Mutations in a nanobody against a Streptomyces monooxygenase

A glycine, with no side chain to cover its backbone, lies partway along a surface helix of the target, an antibiotic biosynthesis monooxygenase from Streptomyces. Alanines and glutamates surround it, and a nonpolar loop follows the helix. The binder is a 117-residue nanobody modelled against this site. All structures and binding effects described here are computed, and none is measured.

Target sequence: MPVVVATVRTKPGRREDVLAAFRRHTPAVHAEPGCLLYAVHSGEDRVTVIENWADQASLDAHSAGPALEAIGAEIAEALAAPVDVAVLQPVPAGEPGKDRLPQT

Starting nanobody: EVQLVESGGGLVQPGGSLTLSCAASGFTLSKYSMAWYRQAPGKKRELVAYISINGNTLYMKSVKGRFTISRDNAKNSVYLQMNSLRAEDTAVYYCAAINIRTFQAYWGQGTLVTVSS

Computed backbone of the complex, before any changes:
């Protein structure tokens, strides 16, 4: 079950525009087959998405999907840098329920 | 050298039509999502229309039903058919090729569309 961390660095004054694009399209991403988590977070001049997908095929479909393409088109001129995408695997350790992404 | 060149802008009366063209050189458009943006004086550049590598389209609400985006991968070009033009469509129109993984965009220089009587 791949985990993705995608970080969008925003141009000064453009973070809210980027958040608005994610707000518009996140419901469509949540409806995609195999989307276990798609959680948008804001920081200083950045927006980071933490994602969990049922399998690699579901992630590949999302990566080529219309919702993500729409987000990309809407935010392209507001980016300070190319989006940084990390595809990760969980490393279980310690107390169950504290070493994994929430499931609900 | 990677280039996008827009053409087809000009002066048109309200209710008129224009076709914008965007030709790419130095790279293959078939691997990119393509979009048209516009920027009116004193306003932010905004997405107008978008077409995916698979041909799926998206339009801003104010142009839906009036504008049609298309791509011709054999001619390495993308088009915007603009019908029923209004004064609020007056802007510089930019073509963009968007990397689908990083959202980095290559931009054209723009073509001016003026809608006025």

Numbering is sequential along each chain and follows no antibody scheme. In the starting model, the nanobody's CDR3 reaches across that glycine, Gly72, to the loop, while CDR2 and several framework residues lie against the helix. Each mutant is made from and compared with the template, meaning the best design so far. Mutations are always in the binder.

Mutant 1. Tyr50Arg replaces a CDR2 tyrosine that hydrogen-bonds to target Glu69 and rests against Glu69 and Ala73. It yields a binder predicted to grip the target less firmly than the template does. The model finds no reliable placement for it. Arginine might seem a natural partner for glutamate, but a flexible, charged chain probably cannot stand in for a flat ring with a well-positioned hydroxyl.

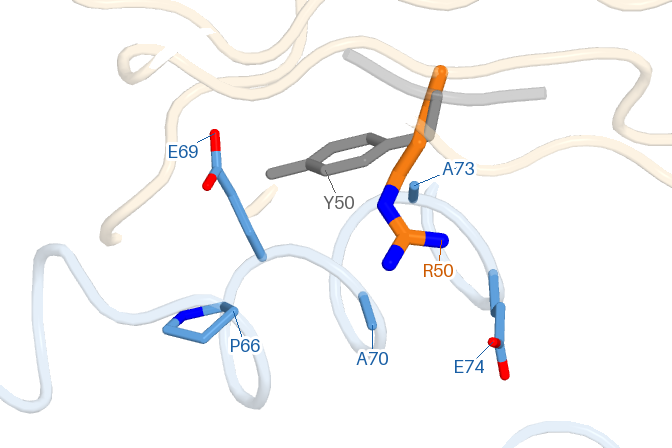
Tyr50Arg, with the old side chain in gray, the new one in orange, and target Pro66, Glu69, Ala70, Ala73 and Glu74 in blue. The close-ups each come from a single predicted structure, whose polar contacts are dashed; only those that persist from model to model count as bonds in the text.

Mutant 2. Ile98Tyr puts an aromatic ring at a CDR3 position where isoleucine leans on target Ala73. The model reports impaired binding to the target. The bound arrangement is too uncertain to assign new contacts. Alanine lets a partner come close to the helix, so there may be too little room here for tyrosine.

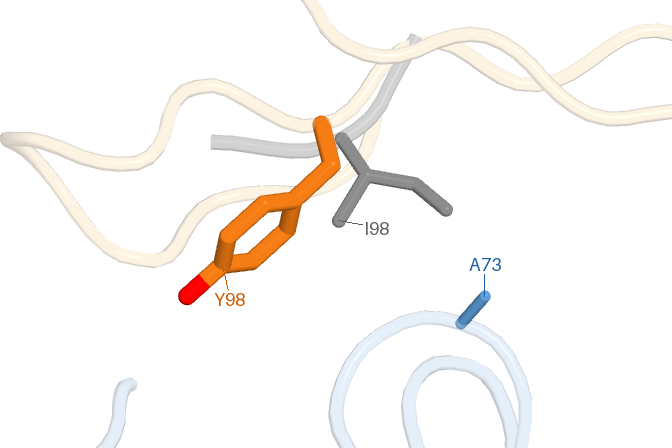
Ile98Tyr, laid onto the template's pose, beside target Ala73.

Mutant 3. Ser33Arg lengthens a small CDR1 residue that only grazes target Glu69. By the computation, it likely disfavors complex formation. No dependable pose emerges, and so there is no evidence of a salt bridge to the glutamate. The bulk of arginine may crowd the edge of the interface.

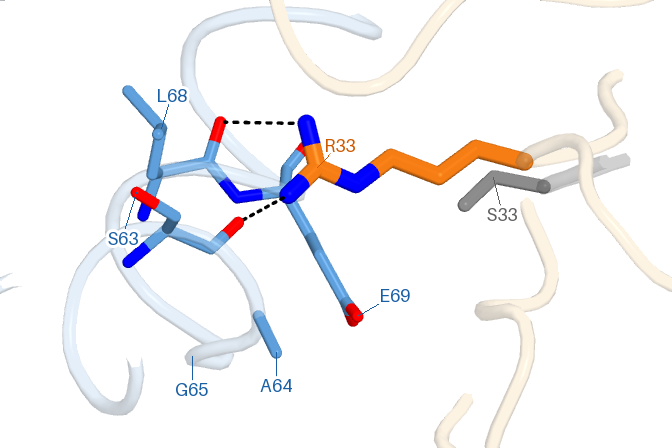
Ser33Arg with target Ser63, Ala64, Gly65, Leu68 and Glu69.

Mutant 4. Ile100Leu shifts the branch point of a CDR3 side chain that has only glancing contact with target Ser63 and Glu69. The substitution reduces predicted affinity for the target. The complex is no longer well defined, and such faint original contacts do not explain why. An effect on the shape of CDR3 is one possibility.

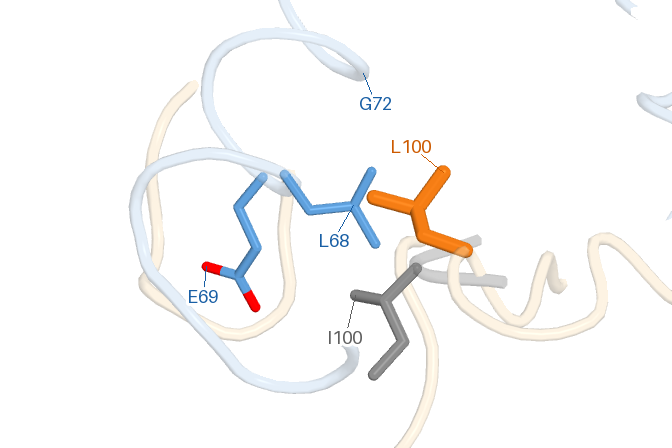
Ile100Leu near target Leu68, Glu69 and Gly72.

Mutant 5. Phe103Leu exchanges the CDR3 ring that nestles among target Leu68, Gly72, Ile75 and Val83 for a branched aliphatic group. The resulting binder is expected to hold the target less firmly than the template. Its position on the target is uncertain. Glycine leaves a shallow hollow between the larger nonpolar residues, and a flat ring plausibly covers it better than leucine can.

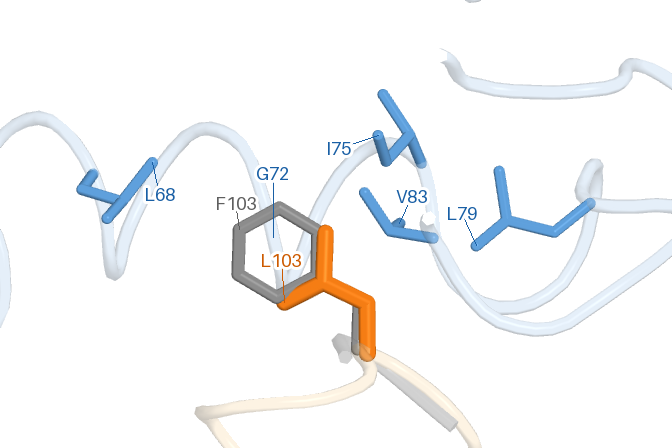
Phe103Leu among target Leu68, Gly72, Ile75, Leu79 and Val83.

Mutant 6. Phe103Ala cuts the same side chain back to a methyl group, removing the ring from target Gly72 and its nonpolar neighbors. Modelled binding to the target is impaired, and no trustworthy pose remains. Alanine is presumably too short to bridge Leu68 on the target's helix and Val83 on its loop.

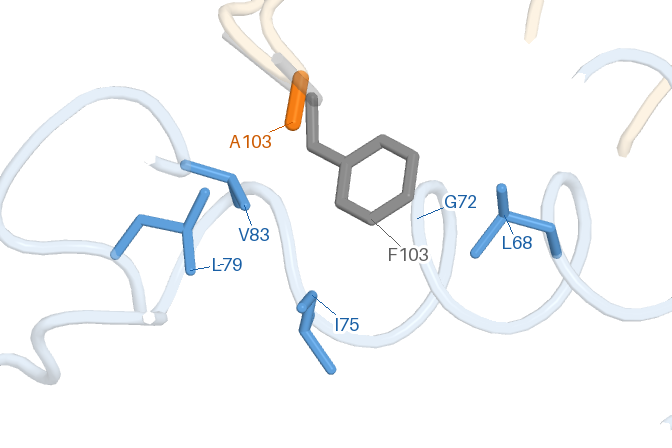
Phe103Ala, superimposed on the template's pose, with target Leu68, Gly72, Ile75, Leu79 and Val83.

Mutant 7. Tyr50Asp places a short acid where the tyrosine meets target Glu69 and Ala73. The mutation is predicted to disfavor complex formation. New contacts cannot be read with confidence. Aspartate offers little of the ring's packing surface, and its negative charge would probably repel Glu69.

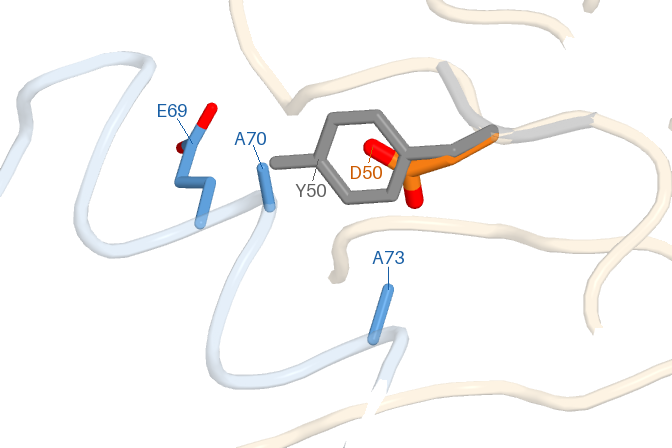
Tyr50Asp, laid onto the template's pose, facing target Glu69, Ala70 and Ala73.

Mutant 8. Tyr50Phe keeps the ring that lies against target Glu69 and Ala73 and deletes the hydroxyl that bonds to Glu69. The substitution lowers computed affinity for the target, and the model again fails to settle on a complex. Since the hydroxyl is the only difference, it appears to contribute something that the ring alone does not supply.

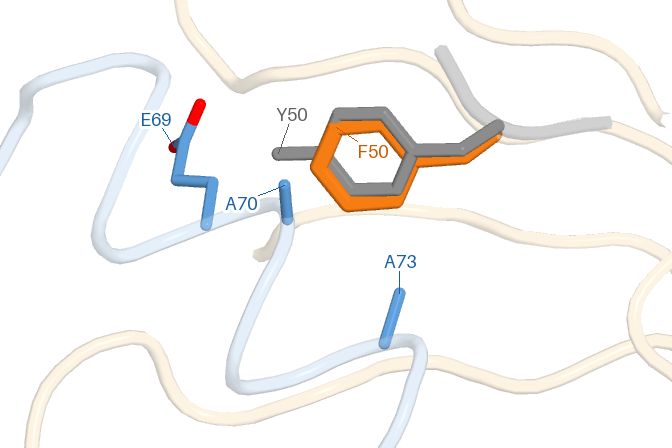
Tyr50Phe beside target Glu69, Ala70 and Ala73.

Mutant 9. Ile100Pro introduces proline at the CDR3 position that brushes target Ser63 and Glu69. It yields a binder predicted to grip the target more firmly, and this becomes the template. Proline makes no lasting target contact. Elsewhere, binder Gln104 settles against target Pro82, while binder Leu47 parts from target Glu74. The benefit is probably indirect, perhaps because proline restricts the CDR3 backbone and repositions its neighbors.

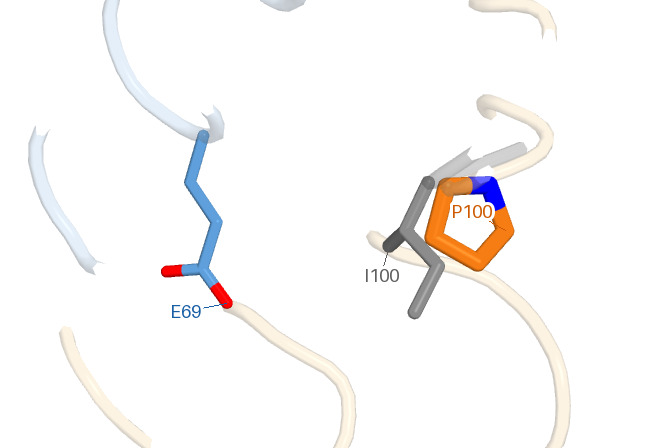
Ile100Pro with target Glu69.

Mutant 10. Asn56His, Thr102Val and Phe103Ser are made together. In CDR2, Asn56 skims target Glu69. In CDR3, Thr102 touches target Pro82 and shares a backbone hydrogen bond with Val83, while Phe103 covers the patch around target Gly72. The model reports severely impaired binding, with no credible pose. A small polar serine facing that nonpolar patch is a likely contributor, given the earlier Phe103 mutants, but the three effects cannot be separated.

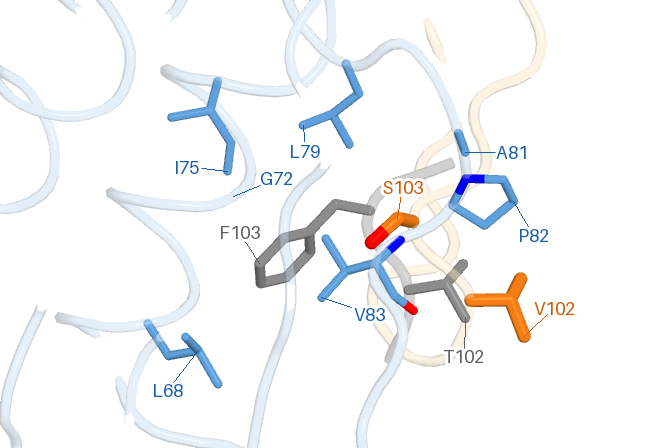
Phe103Ser and Thr102Val, overlaid on the template's pose, with target residues including Leu68, Gly72, Pro82 and Val83.

Mutant 11. Gln104Trp puts an indole in place of the CDR3 glutamine that touches target Pro82. The mutation is predicted to favor complex formation strongly and is carried into the template. Trp104 spreads along target Leu79, Ala80, Ala81 and Pro82, although binder Phe103 loses touch with target Ile75. This stretch of loop has only nonpolar side chains, and a broad ring probably buries it much more fully than a slender, polar glutamine does.

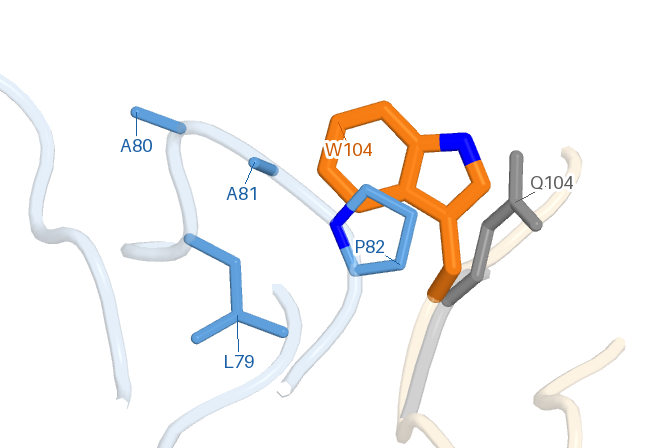
Gln104Trp alongside target Leu79, Ala80, Ala81 and Pro82.

Mutant 12. Trp104Val trades the indole lying along target Leu79 to Pro82 for a compact nonpolar side chain. The substitution sharply reduces predicted affinity. Valine reaches only Pro82, and binder Thr102 no longer rests on that proline. Binder Leu47, Ile98 and Phe103 pick up contacts with target Glu74, Ala73 and Ile75, respectively, but these do not compensate. Position 104 seems to need breadth as well as nonpolar character.

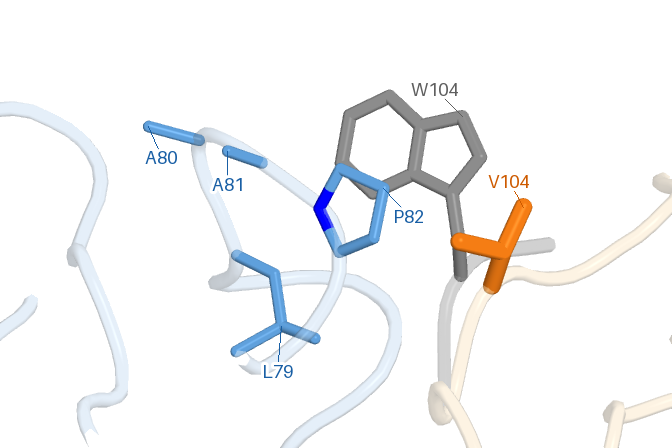
Trp104Val alongside target Leu79, Ala80, Ala81 and Pro82.

Mutant 13. Tyr50Lys, Leu58Ile and Thr102Arg alter CDR2 and CDR3 at once. In this template, Tyr50 lies against target Glu69 and Ala73, Leu58 meets target Ala70, and Thr102 touches target Pro82 while pairing its backbone with Val83. Modelled binding is greatly impaired, and the nanobody cannot be placed reliably. Losing the tyrosine probably contributes, and arginine may crowd the backbone pairing, though no single mutation can be blamed. Added positive charge does not rescue the combination, despite the acidic helix.

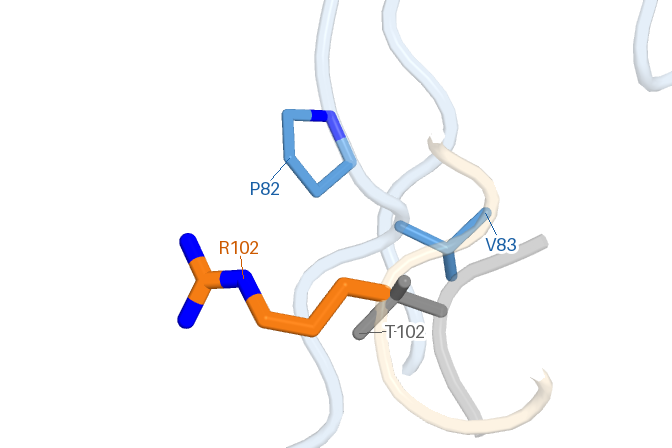
Thr102Arg, laid onto the template's pose, next to target Pro82 and Val83.

Mutant 14. Ser33Gly removes a CDR1 side chain that has no persistent target contact in the current template. By the computation, it likely leaves complex formation about unaffected, so the template keeps serine. Glycine also stays clear of the target. Framework Tyr37 and Leu47 gain contacts with target Glu77 and Glu74, respectively, without evident benefit. The serine side chain appears dispensable.

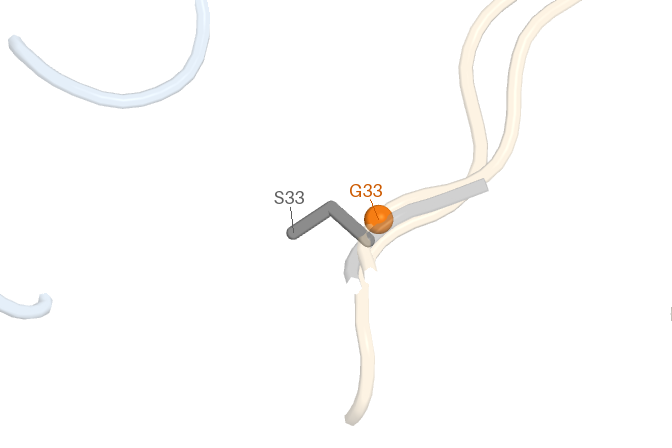
Ser33Gly, with no target residue near enough to draw.

Mutant 15. Phe103Ile sets a beta-branched side chain where the ring now touches target Leu68, Gly72 and Val83. The substitution causes a large fall in computed affinity and leaves no well-defined complex. Even with Trp104 next door, a nonpolar replacement is not enough, which suggests that the reach and flat face of phenylalanine matter.

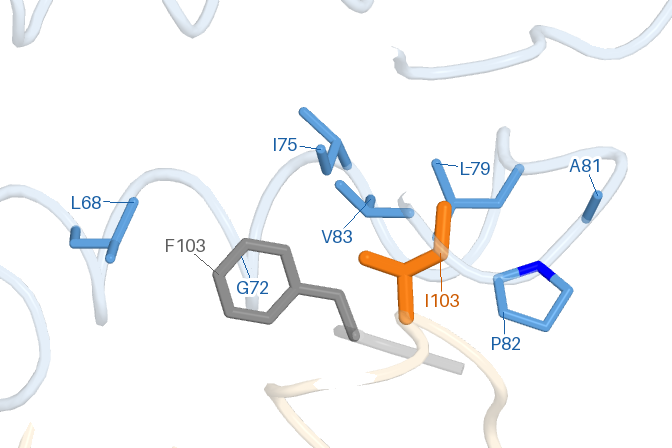
Phe103Ile, superimposed on the template's pose, with target residues including Leu68, Gly72, Ile75 and Val83.

Mutant 16. Leu29Ile and Ser33Gly in CDR1 accompany Pro100Ile, which restores the starting residue in CDR3. None of the outgoing residues is in steady contact with the target. Together the mutations yield a binder predicted to grip more firmly, and all three enter the template. The new residues make no steady contact either, but binder Tyr50 regains its hydrogen bond to target Glu69, and binder Ile98 closes on target Ala73. The loops may be seated differently. Ser33Gly alone is about neutral, and Pro100 outranks isoleucine in an earlier background, so the source of the gain is unresolved.

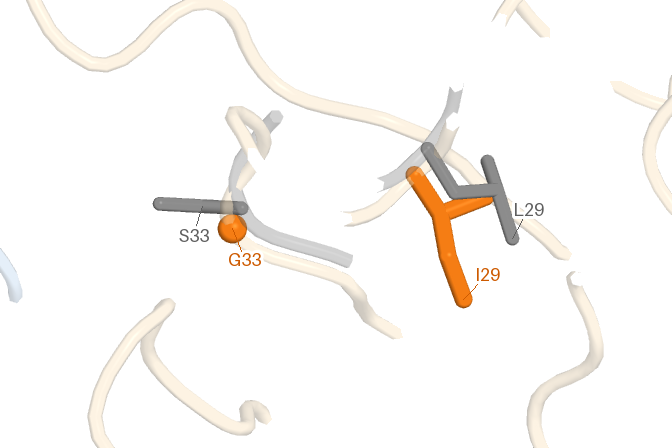
Leu29Ile and Ser33Gly, with no target residue close enough to show.

Mutant 17. Ser52Thr adds a methyl group to a CDR2 residue at the fringe of target Glu69. The model reports impaired binding to the target. Thr52 does make fuller contact with Glu69, so the contacts alone do not explain the result. Possibly the methyl crowds the glutamate or shields its charge from water.

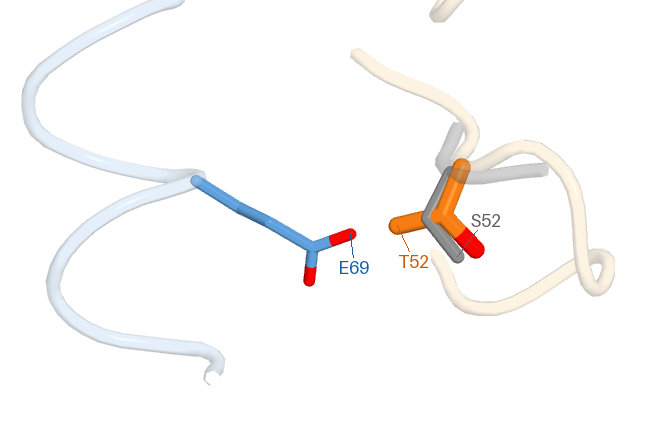
Ser52Thr next to target Glu69.

Mutant 18. Lys31Thr, Asn99Asp and Phe103Leu are combined. Lys31 in CDR1 and Asn99 in CDR3 have no regular target partner, whereas Phe103 sits against target Leu68, Gly72 and Val83. The set is predicted to disfavor complex formation. Thr31 and Asp99 stay off the target, and Leu103 keeps Gly72 and Val83 but misses Leu68. Target Ala76 loses contact with binder Ile98 and gains it with binder Trp107. Leucine's smaller footprint fits the other results at 103, although the more negative binder may also suit the acidic helix less well.

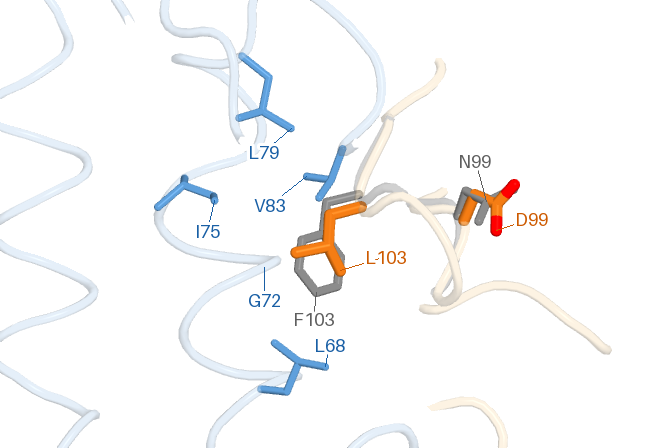
Phe103Leu and Asn99Asp with target Leu68, Gly72, Ile75, Leu79 and Val83.

The best design overall is mutant 16, which differs from the start by Leu29Ile, Ser33Gly and Gln104Trp. Its predicted binding is far better than that of the starting nanobody, and its interface is modelled with confidence.

Final nanobody: EVQLVESGGGLVQPGGSLTLSCAASGFTISKYGMAWYRQAPGKKRELVAYISINGNTLYMKSVKGRFTISRDNAKNSVYLQMNSLRAEDTAVYYCAAINIRTFWAYWGQGTLVTVSS

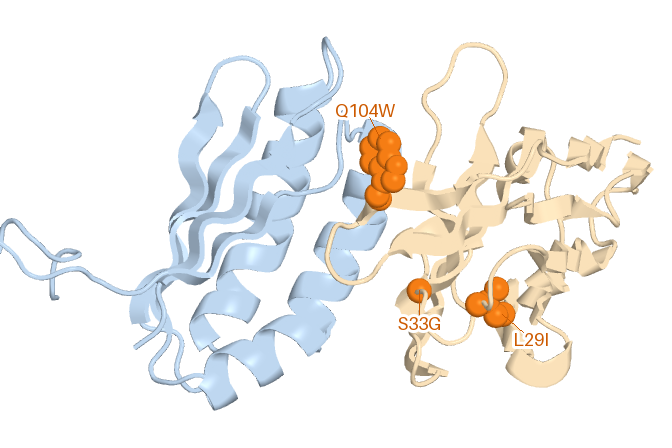
The whole final complex, with the target in pale blue, the binder in pale orange, and the side chains that differ from the start as orange spheres.

The predictions favor two adjacent aromatic residues in CDR3: Phe103 over the hollow formed by target Leu68, Gly72 and Val83, and Trp104 along the target loop from Leu79 to Pro82. Beside them, binder Thr102 pairs its backbone with target Val83. On the helix, they favor binder Tyr50, whose hydroxyl reaches target Glu69 as its ring covers Ala73, and an aliphatic Ile98 against target Ala73 and Ala76.

The remaining contacts are not tested individually. Binder Leu47 and Leu58 cover target Ala73 and Ala70, binder Tyr37 bonds to the Ala73 backbone, and Tyr37, Arg45 and Trp107 gather around target Glu77. Binder Lys44 forms a salt bridge with target Asp17, though it also sits near the like charge of target Arg14.

The predictions argue against smaller, nonaromatic side chains at binder positions 103 and 104, against replacing Tyr50, and against extra bulk at 33, 52 or 98. Arginine near target Glu69 fares worse at both positions tried, and changes at 100 need judging in each background. Above all, the models favor broad rings on the target's shallow nonpolar surfaces, with small residues beside the tyrosine at Glu69.